Engineer: The target is the antibiotic biosynthesis monooxygenase from Altererythrobacter sp. BO-6.

Target sequence: MLLIVGTVRLPAENMEAARPFMKRMADASRAEEGCVEYTYAEDVFDPGLIHVKELWVDQPALDRHFATQHLADWRQAWPSLSIGERNLRVYEVGEPRPT

Starting nanobody, numbered sequentially along the chain: QVQLVESGGALVQPGGSLRLSCAASGFTISNFIARWYRQAPGKEREWVAGMYVKDGVASYEDSVKGRFTISRDDARNTVYLQMNSLKPEDTAVYYCNVDDDGSYWGQGTQVTVSS

Co-folded model of the target and the binder:
């Protein structure tokens, strides 16, 4: 499985404008075959910092995700939202186990 | 410097075929996402197809599925759009887009489908 974690930064004043774009991206991504998890979360102490967490079953599923229209639409919105520094990492992980 | 140049646009009859090219210079496209967009006069630009260049995995807008094929030639650092069974509603300026940390656009190539 592939785990993606990291952060995306935008001006705090743009957060309300960004929410519907992030929701459409997350909803469409969660509907993809092979998407286990897709989440954006606001940092409670750093306005404008968004934590990103994704979990994909395999590399082909992640590669299909890159080719989708909803990813293209989301990335086209980045300049108007002033999406800034992005720090995302991909980890190869085993099967999840309950805690 | 990064540059994308589209070519191959022409006037064709309905049912005809064209192959568009998007040649990249100043970077290697293999680890990026390549996309084709089109814009008809008086309309918004719309997404047509996308491909993860490294493995050629592609996705298409519903109205072009089965008629259009996005592909690449790594040796030429080029992405293609093969357009078959062309219809008048495919008339547009076609744009290539390559995406990494910044978005790169070509200047477009005109496709006209008319009898």
């Amino acid at each position: 499985m592939l785990l993606i974690v990291g952060t995306v930064r935008l001006p705090a004043e743009n957060m309300e404008a960004a929410r519907p774009f992030m929701k459409r991206m997350a909803d469409a991504s969660r509907a993809e075959e092979g998407c286990v998890e897709y989440t954006y979360a606001e940092d409670v102490f750093d306005p404008g910092l968004i934590h990103v967490k994704e979990l994909w079953v395999d590399q082909p599923a992640l590669d299909r995700h890159f080719a989708t229209q909803h990813l293209a639409d989301w990335r086209q919105a980045w300049p108007s939202l002033s999406i800034g520094e992005r720090n995302l990492r991909v980890y190869e992980v085993g099967e999840p186990r309950p805690t | 410097q990064v540059q994308l140049v589209e070519s191959g646009g022409a006037l064709v009859q309905p049912g005809g075929s064209l192959r568009l090219s998007c040649a990249a210079s100043g970077f290697t496209i293999s680890n990026f996402i390549a996309r084709w967009y089109r814009q008809a006069p008086g309309k918004e630009r719309e997404w047509v197809a996308g491909m993860y260049v490294k493995d050629g995995v592609a996705s298409y807008e519903d109205s072009v599925k089965g008629r259009f094929t996005i592909s690449r030639d790594d040796a030429r650092n080029t992405v293609y759009l093969q357009m078959n069974s062309l219809k008048p509603e495919d008339t547009a300026v076609y744009y290539c887009n390559v995406d990494d940390d910044g978005s790169y656009w070509g200047q477009g190539t005109q496709v006209t489908v008319s009898s």

Analyst: All structures and effects here are computed by structure prediction rather than measured.

Engineer: Does S103N, in the binder's CDR3, leave binding unchanged?

Analyst: No, predicted binding goes down. Ser103 only grazes the target's Gln76, and with the longer asparagine the binder has no reliable pose, so contacts cannot explain the drop. The starting design remains the template.

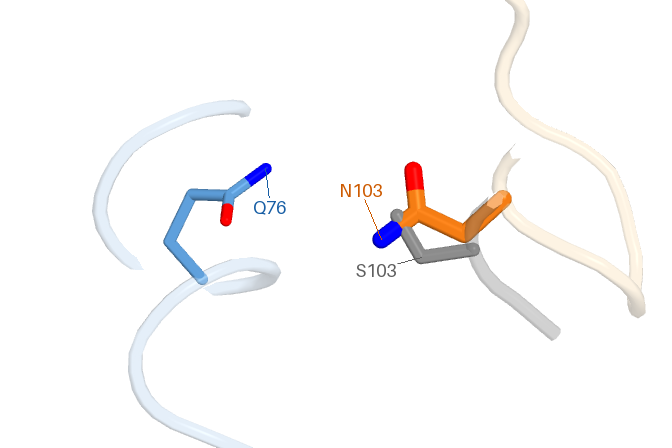
S103N beside target Gln76, with the old side chain gray, the new one orange and target residues blue. Each close-up shows one of several predicted models, with close polar atoms joined by dashes; the discussion ignores those that don't recur across predictions.

Engineer: If I33Y were adopted in CDR1, would it be worth keeping?

Analyst: No, predicted binding declines sharply. Ile33 rests against the target's Phe66, a natural hydrophobic pairing, while the tyrosine variant finds no convincing placement. A large ring with a polar tip may not fit there.

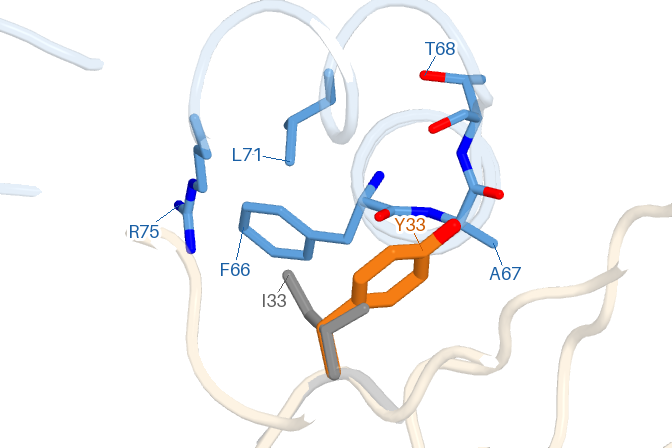
I33Y laid onto the template's pose, with target Phe66, Ala67, Thr68, Leu71 and Arg75.

Engineer: Comment on whether D55K, in CDR2, favours or disfavours binding.

Analyst: It favours binding in the prediction. Asp55 lies against the target's Asp63, putting two negative charges together. Lysine keeps the packing and forms a salt bridge, so attraction probably replaces repulsion. Elsewhere, binder Tyr37 gains a hydrogen bond to target Gln76, and binder Asp101 loses its salt bridge to target Arg86. This variant becomes the template.

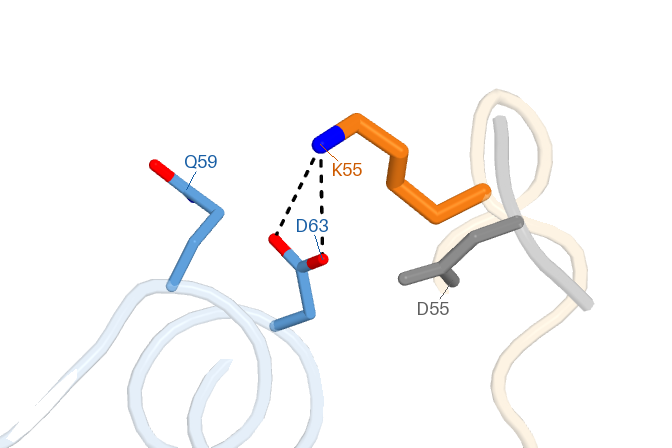
D55K with target Gln59 and Asp63.

Engineer: Does the N97S variant, changed in CDR3, hold onto the target as well as the template?

Analyst: No, it is expected to hold on less well. Neither asparagine nor serine makes a lasting target contact here, so the contacts leave the loss unexplained. Asn97 stays.

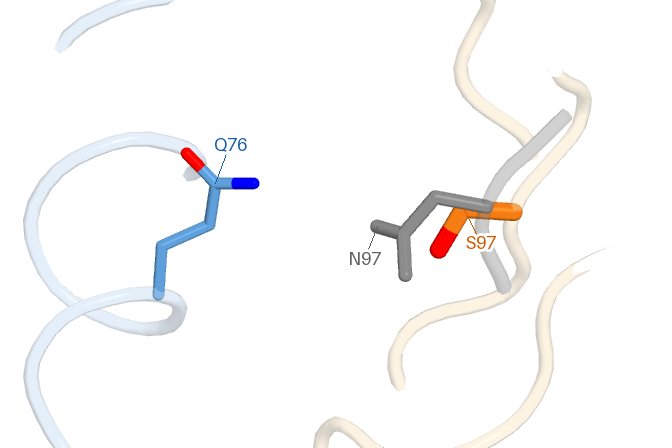
N97S with target Gln76.

Engineer: Does the binder bind better with S59T in CDR2?

Analyst: No, the prediction is far worse. The binder's Ser59 sits against target Ala67, and with threonine the pose becomes uncertain. Threonine adds only a methyl group, but it branches next to the backbone, which may be awkward so close to the target's helix.

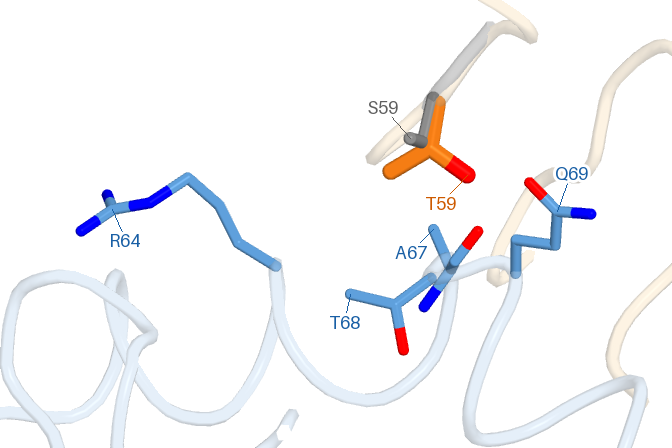
S59T laid onto the template's pose, with target Arg64, Ala67, Thr68 and Gln69.

Engineer: Is V57A, also in CDR2, harmful or helpful?

Analyst: Very harmful, according to the prediction. Val57 nestles against the target's Asp63 and Arg64, whereas the alanine variant has no dependable pose. Even charged residues have carbon stretches to pack against, and alanine is probably too short to cover them.

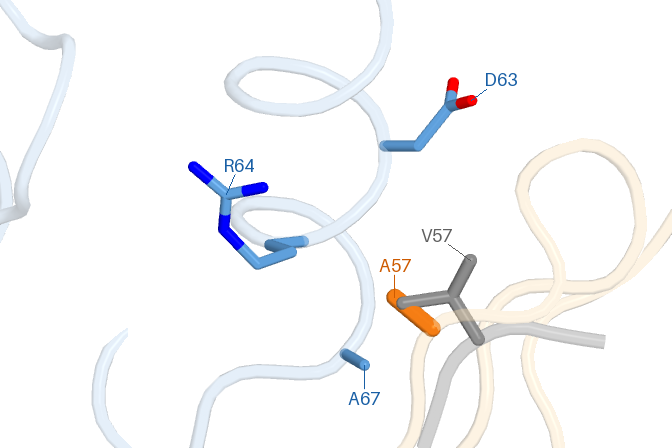
V57A laid onto the template's pose, with target Asp63, Arg64 and Ala67.

Engineer: Does A58F, next along the binder, leave binding unchanged?

Analyst: No, computed binding falls steeply. Ala58 just brushes the target's Ala67, and phenylalanine leaves the complex without a trustworthy arrangement. The ring might disturb how CDR2 lies against the target. A light contact need not mean there is space to fill.

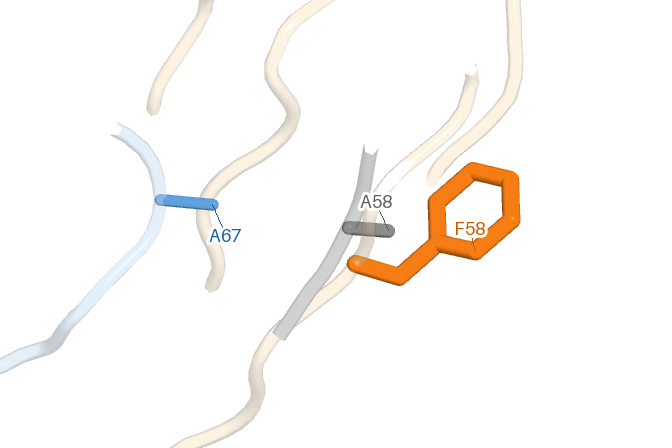
A58F with target Ala67.

Engineer: Would D101G, in CDR3, be worth adopting?

Analyst: Not especially; predicted binding barely changes. In this template Asp101 only skims the target's Arg75, Trp78 and Pro79, and glycine makes no steady contact. The side chain seems to contribute little, and the template stays as it is.

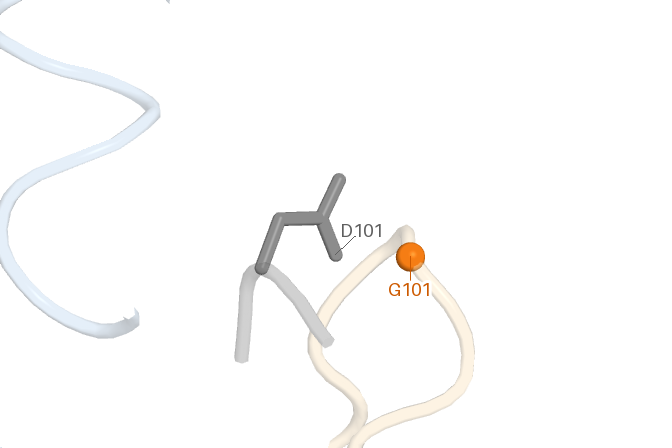
D101G with the old binder laid onto the new pose and no target residue near enough to draw.

Engineer: Does G50F, in CDR2, favour or disfavour binding?

Analyst: It strongly disfavours modelled binding. Gly50 lightly touches the target's Ala67, and with phenylalanine no clear pose emerges. Having no side chain, glycine may let the target's helix approach closely, where a ring would get in the way.

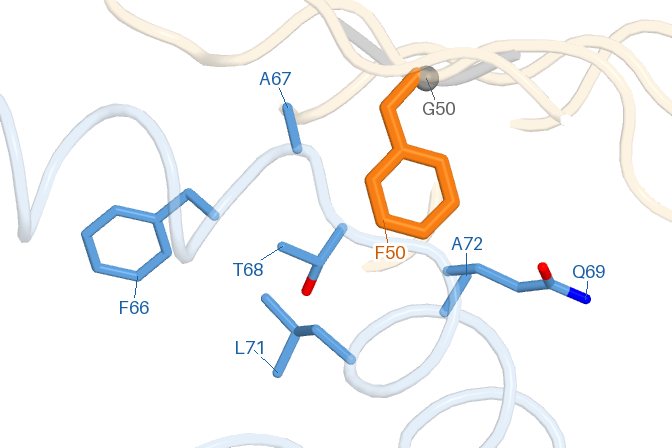
G50F laid onto the template's pose, with target Phe66, Ala67, Thr68, Gln69, Leu71 and Ala72.

Engineer: With D100S in CDR3, does the binder still hold on as well?

Analyst: No, its predicted hold is weaker. Asp100 forms a salt bridge with the target's Arg75, while the short, neutral serine has no persistent contact. Losing that charge pair is the likely cost, and would explain why this aspartate matters more than the neighbouring Asp101.

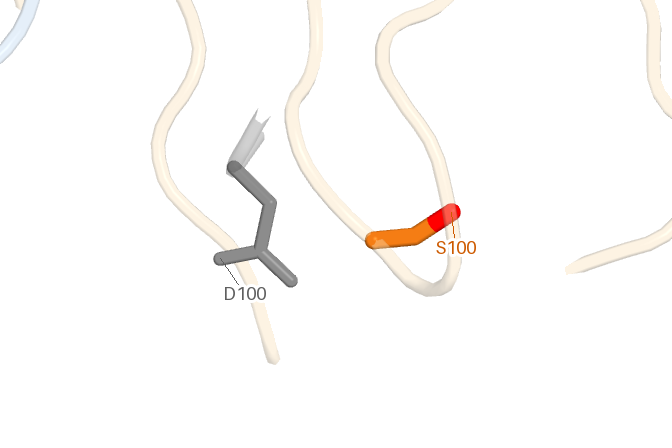
D100S with the old binder laid onto the new pose and no target residue near enough to draw.

Engineer: Does the binder bind better with G50M?

Analyst: No, it is predicted to bind much worse. Glycine's glancing contact with target Ala67 again gives way to an uncertain pose. Methionine is flexible where phenylalanine is rigid, so their shared result suggests that bulk itself is the problem.

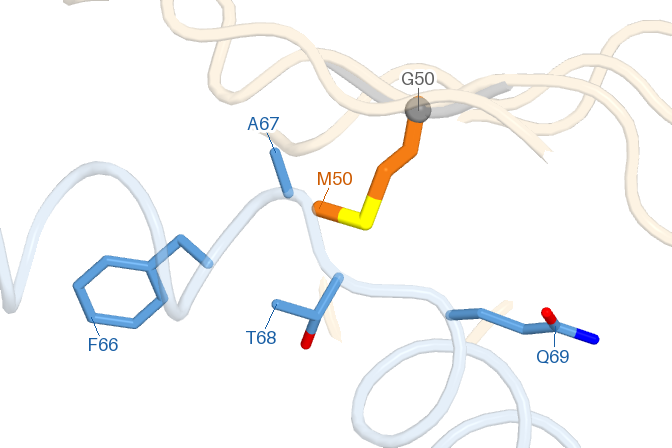
G50M laid onto the template's pose, with target Phe66, Ala67, Thr68 and Gln69.

Engineer: Is S59N harmful or helpful?

Analyst: Harmful by a wide margin, in the prediction. Asparagine lies against target Ala67 just as serine does, but the hydrogen bond from binder Tyr37 to target Gln76 disappears. That could reflect a shift in how the binder sits, though it hardly explains so large a drop. Ser59 stays in the template.

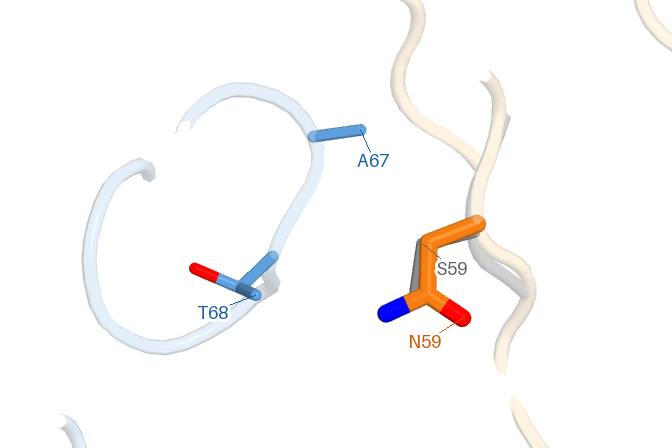
S59N with target Ala67 and Thr68.

Engineer: Does I33R leave binding unchanged?

Analyst: No, predicted binding drops a long way. Isoleucine's packing against target Phe66 is replaced by no settled pose at all. Arginine is long and charged, and the target's Arg75 nearby could repel it. Taken with the tyrosine result, this suggests the position suits a compact hydrophobic side chain.

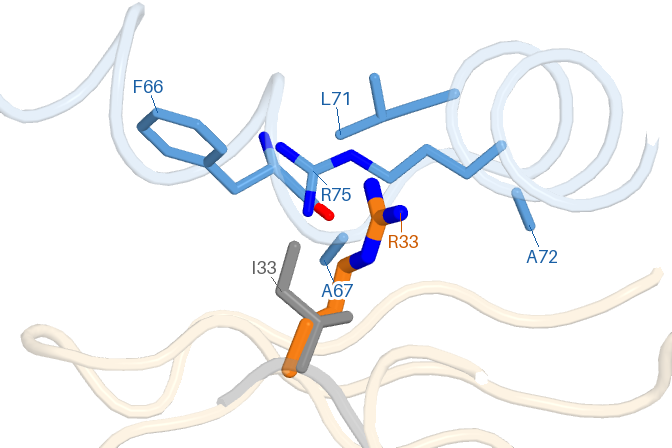
I33R laid onto the template's pose, with target Phe66, Ala67, Leu71, Ala72 and Arg75.

Engineer: If Y52W were adopted in CDR2, would it be worth keeping?

Analyst: No, expected binding declines heavily. Tyr52 lies against both Asp63 and Phe66 of the target, while the tryptophan variant cannot be placed with confidence. Both residues are aromatic, so the larger double ring or the missing hydroxyl may be responsible.

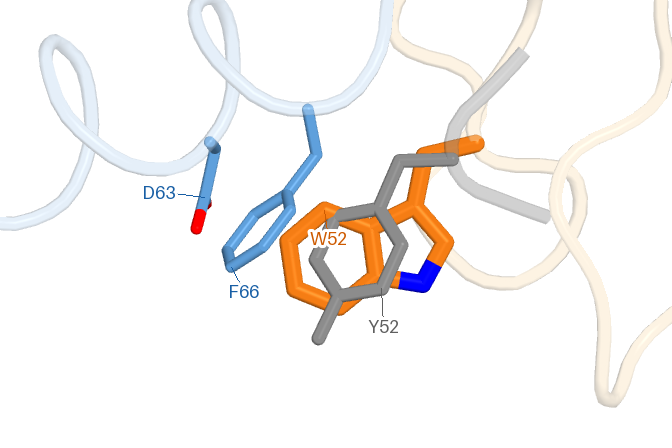
Y52W with target Asp63 and Phe66.

Engineer: Comment on whether K55N favours or disfavours binding.

Analyst: It disfavours predicted binding. Asparagine still packs against the target's Asp63, but offers a hydrogen bond in place of lysine's salt bridge. With lysine ahead of both an acidic and a neutral residue, the positive charge itself appears to help. Lys55 stays.

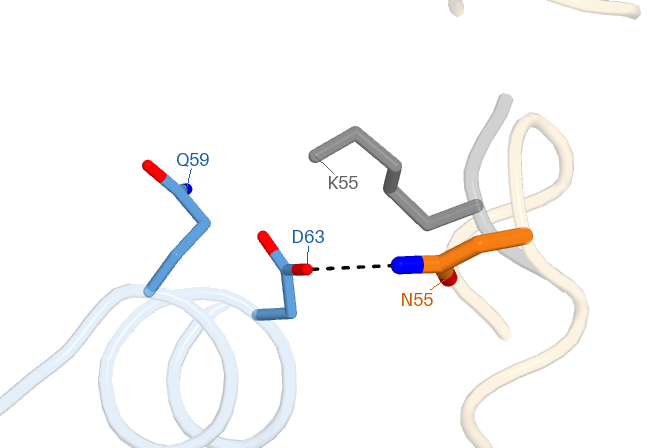
K55N with target Gln59 and Asp63.

Engineer: On the template carrying Lys55, does the S103N variant hold on as well?

Analyst: Yes, and it is predicted to hold even better. Ser103 has no steady target contact here, while the longer asparagine hydrogen-bonds to the target's Gln76, a plausible source of the gain, although binder Tyr37 loses its own bond to that residue. The same mutation lowered predicted binding in the starting design, so its value seems to depend on Lys55, perhaps through the pose it supports. This variant becomes the template.

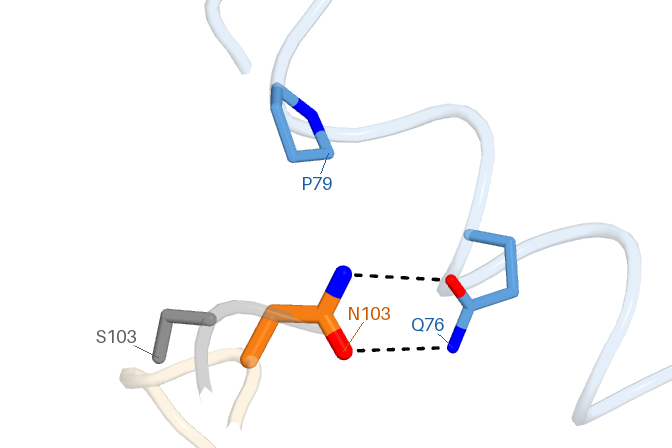
S103N with target Gln76 and Pro79.

Engineer: Does the binder bind better with S59D?

Analyst: Yes, predicted binding is better, and the mutation is carried forward. Aspartate rests against target Ala67 as serine does, so the contacts do not explain the gain. Its charge may matter, since the similarly sized asparagine fares so poorly, but no salt bridge appears. Asparagine was also tried without Asn103, which clouds the comparison.

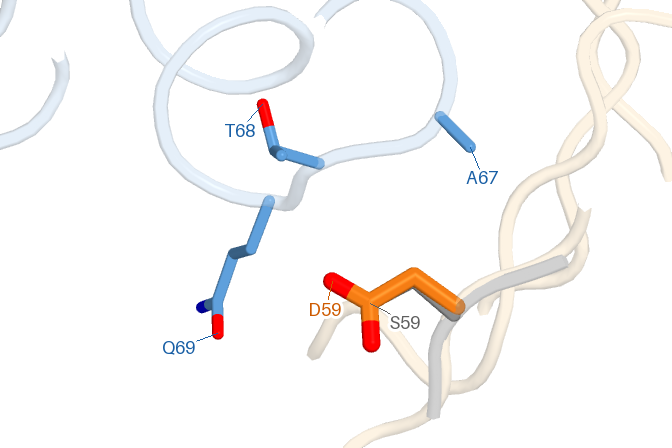
S59D with target Ala67, Thr68 and Gln69.

Engineer: Which design is best overall?

Analyst: The one combining D55K, S103N and S59D. It is predicted to bind far better than the start, with moderate confidence in the modelled interface.

Final sequence: QVQLVESGGALVQPGGSLRLSCAASGFTISNFIARWYRQAPGKEREWVAGMYVKKGVADYEDSVKGRFTISRDDARNTVYLQMNSLKPEDTAVYYCNVDDDGNYWGQGTQVTVSS

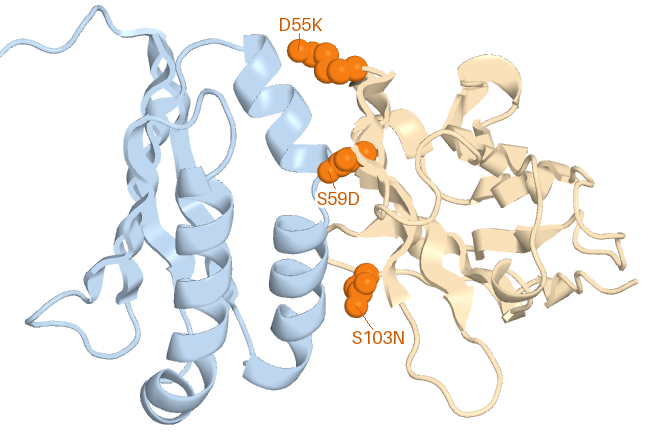
The whole final complex, with the target pale blue, the binder pale orange and the side chains that differ from the start as orange spheres.

Engineer: What does this target want from a binder?

Analyst: The predictions favour a close fit along its largely helical stretch from Asp63 to Gln76. At one end, target Asp63 prefers a positive partner, the binder's Lys55. Beside it, binder Val57 covers target Asp63 and Arg64, the aromatic Tyr52 spans Asp63 and Phe66, and the compact, hydrophobic Ile33 also meets Phe66. Binder Trp47 and Arg35 add packing against target Gln69 and Ala72 respectively, though neither was varied.

Facing target Ala67, the predictions favour keeping binder Gly50 and Ala58 small, with aspartate at position 59, at least alongside Lys55 and Asn103.

At the other end, target Arg75 suits acidic CDR3 residues. Binder Asp99 makes the salt bridge in the final design, and Asp100 appears worth keeping, whereas Asp101 seems dispensable. Target Gln76 suits amide partners: it hydrogen-bonds with binder Asn97 and Asn103, while Trp105 packs against it.

The predictions argue against bulkier residues at binder positions 33, 50, 52 and 58, shrinking Val57, threonine or asparagine at 59, serine at 97 or 100, and a negative charge at 55 facing the target's Asp63.